# Side-chain changes in a minibinder against a UPF0102 protein

The target is the UPF0102 protein SAMN02745114_01579 from Bacillota.

Target sequence: MNNKGRLAEMKAANYLREKGYCLIEHSYKSRFGEIDLIFEYKNFIVFVEVKARGENSIAEPREFVDEIKQKKIISTANLYMMQYKVKLQPRFDVIEVFLENNRIKSIKHLENAFSL

Starting binder sequence: MSRRERRRESRRQRRAEERATRAALARLDRHGLSGTPAEIAEQIREAARETREEIAEALGIEPDPEDLFSYVLLLYASQVGRRLQRERARRRAR

This is the structural model for those sequences.
Amino acid sequence: MNNKGRLAEMKAANYLREKGYCLIEHSYKSRFGEIDLIFEYKNFIVFVEVKARGENSIAEPREFVDEIKQKKIISTANLYMMQYKVKLQPRFDVIEVFLENNRIKSIKHLENAFSL
Amino acid sequence: MSRRERRRESRRQRRAEERATRAALARLDRHGLSGTPAEIAEQIREAARETREEIAEALGIEPDPEDLFSYVLLLYASQVGRRLQRERARRRAR
């Protein structure tokens, strides 16, 4: 994980905390994949993918998480919920953090970006 | 930059992250992390301030106070949060 990825996760976590989300987990890994951040919010457990974008990062639709990556995230989330007996409803979010010179230019929070 | 140079830089960065992790956890341990959520948050902030040099080395930038706090908060969540979730899971399973 590079410096830009870690910084983006830090900024995303602060953004969600200010919106009332409760941080549960960072960098949860399984044999299926990895989830960047896990939050509790209302009746949801929220699995968050963080995308760091630089000033020269343009090519794909920003909201898109490809199908292979979605399946890895979903499999990892299911394992988490089974392992920790989570009863909350799962939600899968994407946060895009746009950085310039290690400063936030903008944050785009895509609630319920994909589903089971 | 050559492929060999990239691998050496990656190892240096990884070791800097390991040093920052170890320093932050040691300082968190000294604070005890007890009390109300606000008191725990302040303990995290103090541990983060104490770990500034290691965190700056790991990030490769001079972190502002919110960056320091967030760095240690994420570390806290990954270490302590997993333990608490395991305890909650055991109680649910009975």

All structures and outcomes described here are computed predictions, not measurements, and real binding may differ.

## 1. Phe69 to Arg

The first variant changes Phe69, in the binder's third helix, to Arg. The original ring rests against the target's Arg17. Predicted binding is essentially unchanged, and the starting design is retained. The arginine finds no lasting partner on the target, which suggests that the contact made by the ring is dispensable.

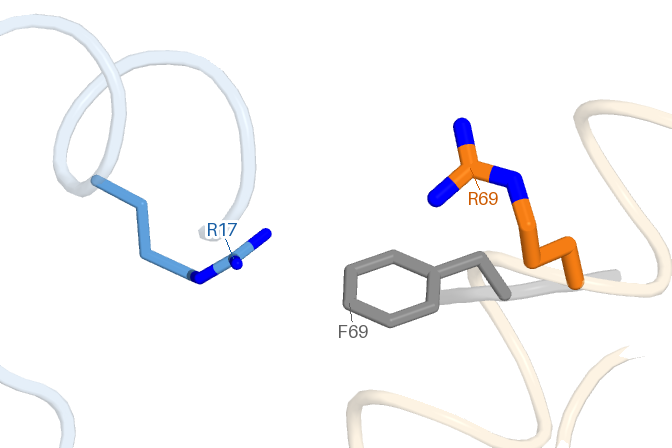
Phe69 to Arg beside target Arg17, with the old side chain in gray, the new one in orange and the target residue in blue. Each close-up shows one of several predicted models, with close polar atoms joined by dashes; only those that persist from model to model count as bonds in the text.

## 2. Glu17 to Lys

In the binder's first helix, Glu17 only grazes the target's Asn3, and changing it to Lys reverses its charge. Computed binding stays about level, so the change is not kept. The lysine is just as peripheral, brushing target Met1. Elsewhere, binder Glu66 gains a salt bridge to target Arg17, while the fourth helix loses contacts with target Ile24 and Tyr84.

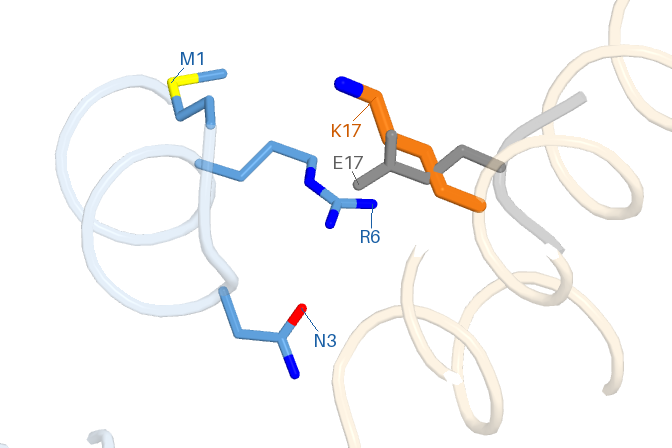
Glu17 to Lys, with target Met1, Asn3 and Arg6.

## 3. Ala93 to Tyr

Ala93, near the end of the binder's fourth helix and just within reach of target Lys85, becomes Tyr. The predicted effect is neutral, and alanine stays. Despite its size, the ring makes no consistent contact with the target, probably because this end of the helix lies at the margin of the interface.

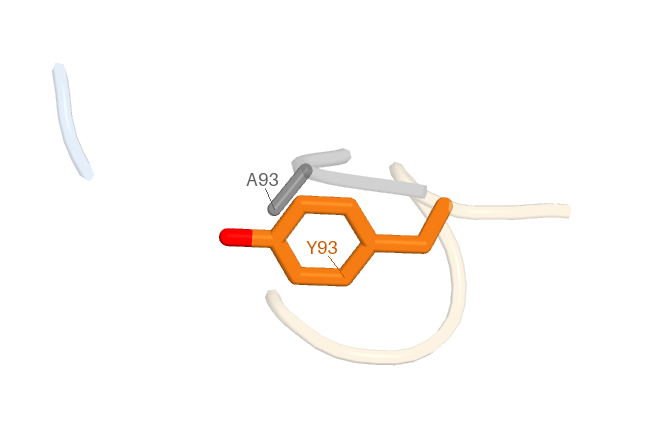
Ala93 to Tyr, with the old binder overlaid on the new pose and no target residue near enough to draw.

## 4. Phe69 to Asp

Binder Phe69, which lies against target Arg17, is now changed to Asp. This is predicted to impair binding severely, and the variant is discarded. Although aspartate could in principle pair with the arginine, the binder can no longer be placed reliably, leaving no contacts to explain the result. Since Arg is tolerated here, losing the ring is unlikely to be the cause. Aspartate, a poor helix former, may instead unsettle the third helix.

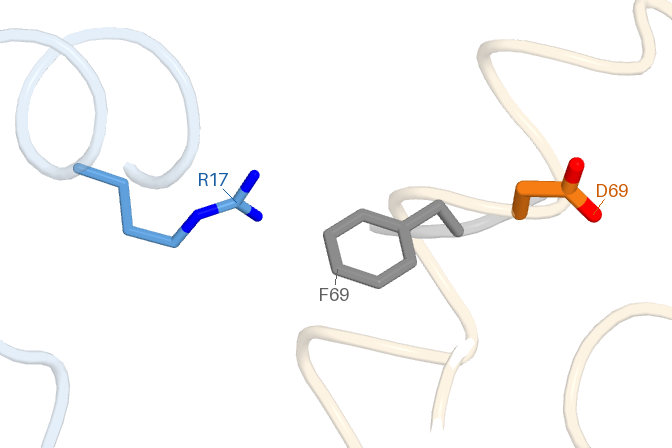
Phe69 to Asp, with target Arg17.

## 5. Asp67 to Trp

Asp67, in the binder's third helix, touches target Met10 and forms a salt bridge with target Lys11. When it becomes Trp, the modelled interaction gets weaker, and the starting design remains the best design so far. The indole lies against target Leu7 and Met10 but cannot form the salt bridge, and binder Ile61 loses touch with target Asn102. The added nonpolar surface apparently does not make up for the lost charge pair.

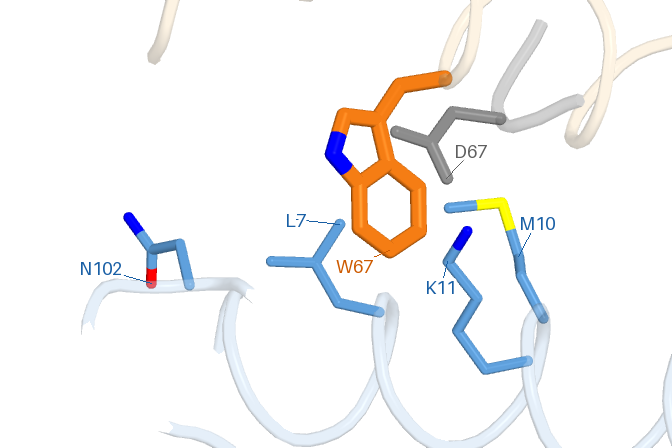
Asp67 to Trp, with target Leu7, Met10, Lys11 and Asn102.

## 6. Ser70 to Thr

One turn along the same helix, Ser70 is changed to Thr. The serine sits against target Met10 and hydrogen-bonds to target Asn14. Predicted binding is improved, and this variant becomes the best design so far.

Threonine preserves these interactions and also fits against Asn14. Its extra methyl group probably fills space while the hydroxyl continues to serve the hydrogen bond. Binder Ile61 also reaches target Leu7, whereas the fourth helix gives up contacts with target Ile24 and Tyr84, which suggests that those matter little.

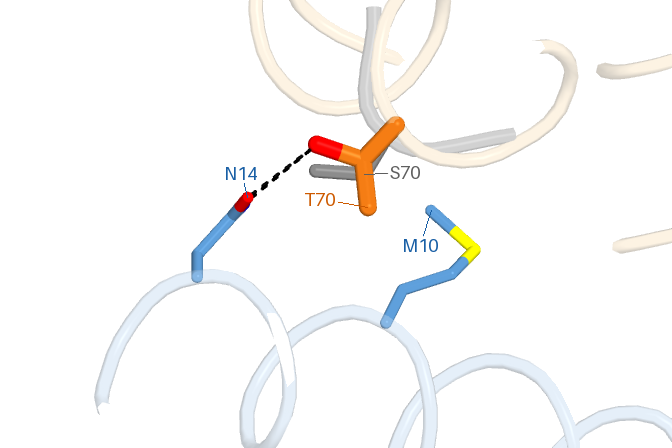
Ser70 to Thr, with target Met10 and Asn14.

## 7. Leu59 to Glu

With Thr70 in place, Leu59 in the binder's second helix becomes Glu. The leucine leans on target Arg6 and Met10, and its backbone hydrogen-bonds to target Asn3. Computed binding goes down, so leucine is kept.

The binder shifts on the target, where the glutamate meets Gly5 and hydrogen-bonds to the backbone of Arg6 and Leu7. Binder Glu54 gains a salt bridge to Arg6, but Thr70 loses its contact with target Met10 and its hydrogen bond to target Asn14. The new polar interactions seem to come at the cost of a well-seated third helix.

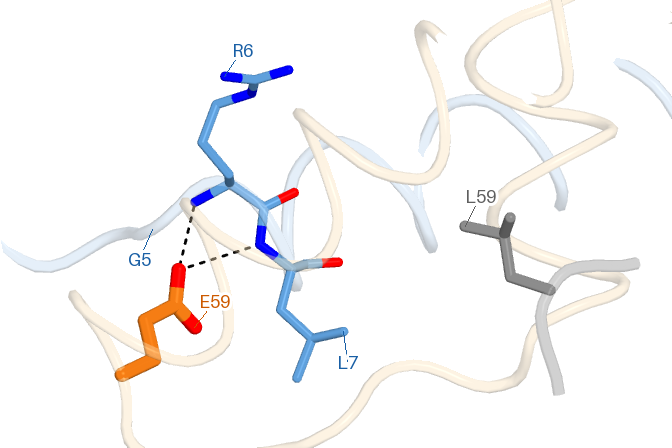
Leu59 to Glu, with target Gly5, Arg6 and Leu7 and the old binder overlaid on the new pose.

## 8. Leu59 to Ala

The same leucine is next shortened to Ala, removing most of the side chain that meets target Arg6 and Met10. The predicted effect is strongly negative, and the change is dropped. Alanine merely skims target Asn3, and binder Glu66, Leu74 and Ala77 lose contact with target Asn14, Glu9 and Glu25, respectively. Together with the glutamate variant, this suggests that position 59 needs both bulk and nonpolar character.

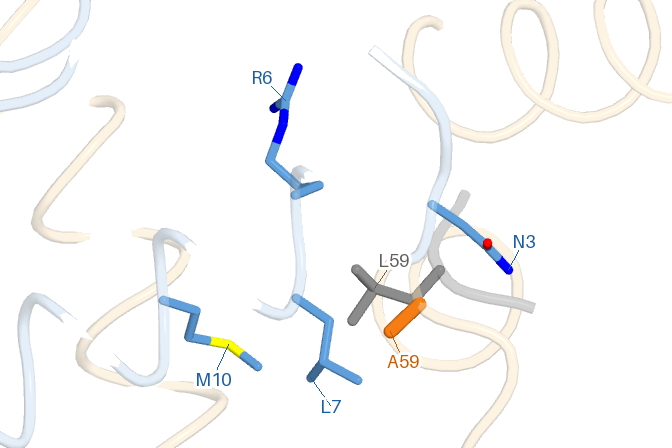
Leu59 to Ala, with target Asn3, Arg6, Leu7 and Met10.

## 9. Ser78 to Arg

Ser78, in the loop after the binder's third helix, has only glancing contact with target Glu25 and His26. Changing it to Arg leaves the modelled interaction about as strong as before, and serine is retained. The arginine lies against His26 but also brings its positive charge near target Arg6. Better contact and charge repulsion may roughly cancel.

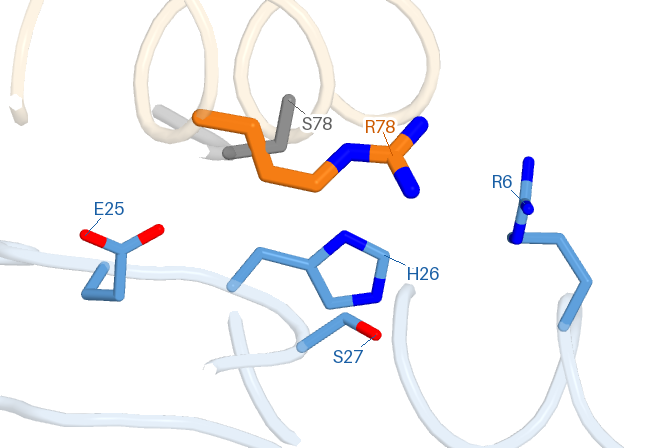
Ser78 to Arg, with target Arg6, Glu25, His26 and Ser27.

## 10. Leu74 to His

This variant changes Leu74, in the binder's third helix, to His. The leucine spans Glu9 and Met10 on a target helix and Leu23 and His26 on a target strand, and its backbone hydrogen-bonds to His26. Predicted binding is greatly reduced, and the variant is set aside.

The histidine still touches Met10 and hydrogen-bonds to His26, but no longer reaches Glu9 or Leu23. The binder moves, gaining fourth-helix contacts while Leu59 and Ile61 part from target Met10 and Leu7, respectively. A flat, polar ring is probably a poor fit for this largely nonpolar site between helix and strand.

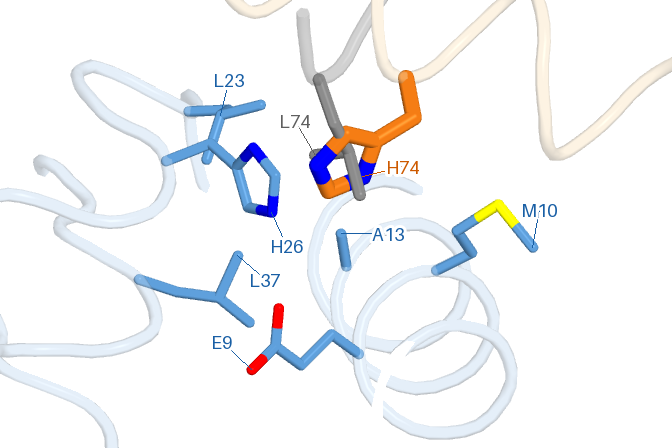
Leu74 to His, with target Glu9, Met10, Ala13, Leu23, His26 and Leu37.

## 11. Ala77 to Lys

Ala77, at the end of the binder's third helix, becomes Lys. The alanine contacts target Leu23 and Glu25 and shares a backbone-to-backbone hydrogen bond with target His26. Computed binding goes up, and Lys77 joins Thr70 in the best design so far.

Lysine retains the Leu23 contact and the backbone bond but adds no new partner, so the contacts do not explain the gain. Its long, flexible chain may cover Leu23 better, or its charge may be loosely attracted to Glu25, although it forms no salt bridge.

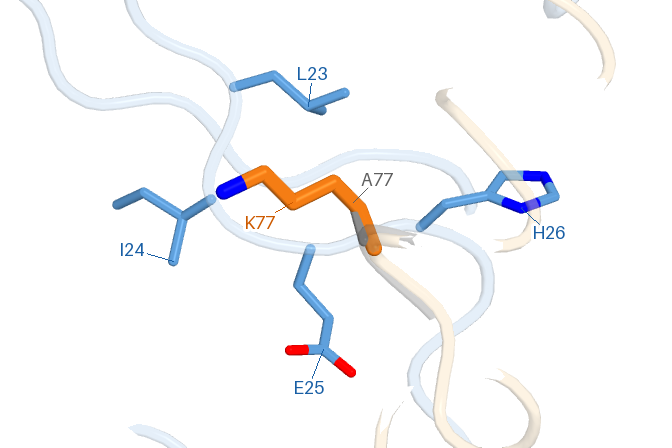
Ala77 to Lys, with target Leu23, Ile24, Glu25 and His26.

## 12. Gly60 to Asp

Gly60, in the loop after the binder's second helix, sits at the edge of target Asn3 and Asn102. Replacing it with Asp has no appreciable predicted effect, and glycine stays. The aspartate only brushes Asn3, so it probably contributes little. A new hydrogen bond from binder Gln79 to the backbone of target Lys29 brings no evident benefit.

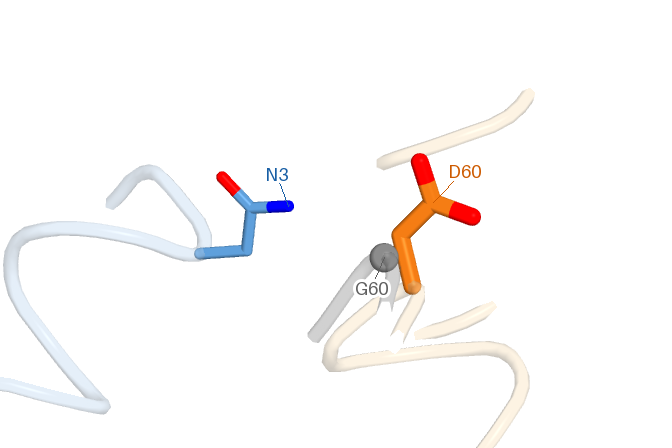
Gly60 to Asp, with target Asn3.

## 13. Ala48 to Gly

Ala48, in the binder's second helix, has no persistent contact with the target and is changed to Gly. The modelled interaction gets much weaker, and the change is rejected. No dependable arrangement of the complex emerges, so contacts offer no explanation. Glycine makes the backbone more flexible and removes a methyl group, which may destabilize the fold that presents the binding surface.

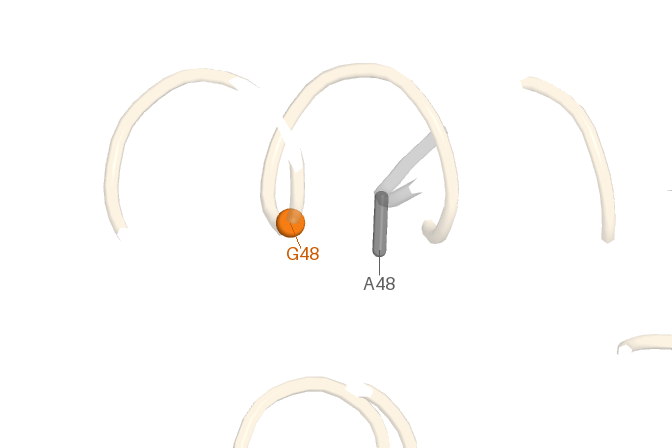
Ala48 to Gly, with no target residue near enough to draw.

## 14. Lys77 to Ile

Binder Lys77, which touches target Leu23 and bonds through its backbone to target His26, becomes Ile. The change is predicted to impair binding, so lysine remains. Isoleucine contacts target Leu23 and Glu25, as alanine did, but the backbone bond is absent and binder Leu74 loses target Glu9. Branching close to the backbone may disturb the end of the helix in a way that neither Ala nor Lys does.

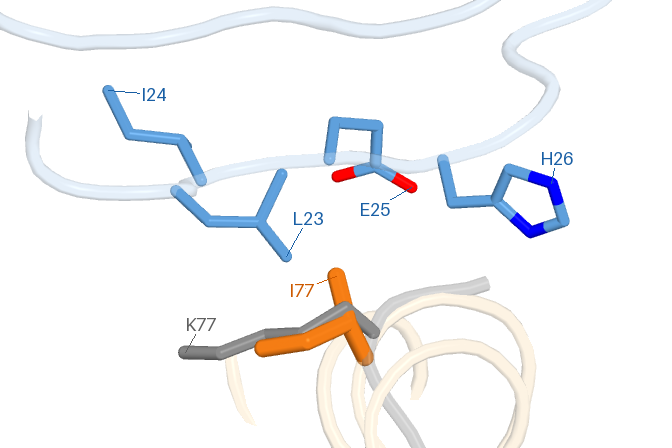
Lys77 to Ile, with target Leu23, Ile24, Glu25 and His26.

## 15. Asp67 to Trp with Thr70 and Lys77

Asp67 to Trp is repeated in the binder that now carries Thr70 and Lys77. The aspartate still touches target Met10 and pairs with target Lys11. Computed binding goes down sharply, and aspartate is retained. This time the binder's position is too uncertain for contacts to be read. Both tryptophan variants are consistent with a need for the salt bridge or with limited room, although the larger penalty here is unexplained.

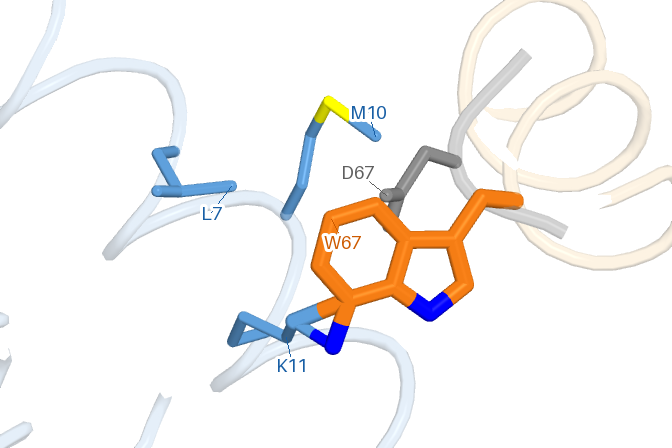
Asp67 to Trp, with target Leu7, Met10 and Lys11.

## 16. Gln79 to Asp

Gln79, at the start of the binder's fourth helix, lightly skirts the target strand from Glu25 to Lys29. With Asp in its place, predicted binding is much the same, and the change is not adopted. The shorter side chain makes only faint contact with target Glu25 and His26, and neither residue seems engaged enough to matter.

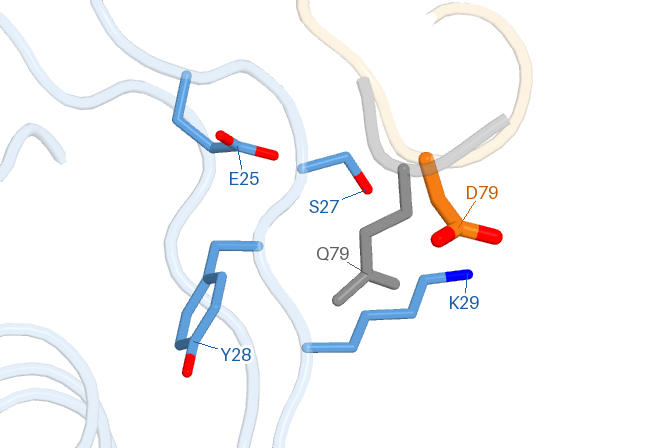
Gln79 to Asp, with target Glu25, Ser27, Tyr28 and Lys29.

## The final design and what the predictions favor

The best design overall carries Ser70 to Thr and Ala77 to Lys. Its predicted binding is greatly improved over the start, and its interface is modelled with confidence.

Final binder sequence: MSRRERRRESRRQRRAEERATRAALARLDRHGLSGTPAEIAEQIREAARETREEIAEALGIEPDPEDLFTYVLLLYKSQVGRRLQRERARRRAR

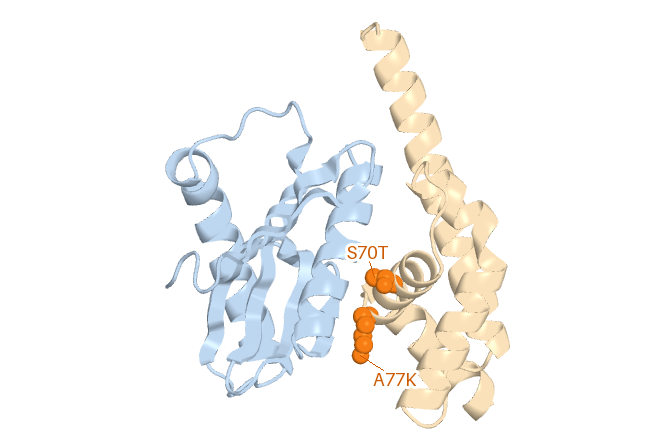
The final complex, with the target in pale blue, the binder in pale orange and the changed side chains, Thr70 and Lys77, as orange spheres.

The predictions favor a binder whose third helix bridges the target helix around Met10 and the target strand from Leu23 to His26. Binder positions 59 and 74 do best with a bulky aliphatic side chain, here leucine, against Met10. Position 70 favors threonine, which both fits against and hydrogen-bonds to target Asn14, and position 77 favors lysine over alanine or isoleucine beside target Leu23. Around this core, binder Asp67 is best left paired with target Lys11. Binder Glu66 and Arg82 also form salt bridges, with target Arg17 and Glu25 respectively, although no variant tests them.

The predictions disfavor a small or acidic residue at binder position 59, histidine at 74, tryptophan at 67 and isoleucine at 77. They also argue against poor helix formers such as Gly48 and Asp69, even where direct contact with the target appears unnecessary. The changes tried at the peripheral positions 17, 60, 78, 79 and 93 offer no predicted gain.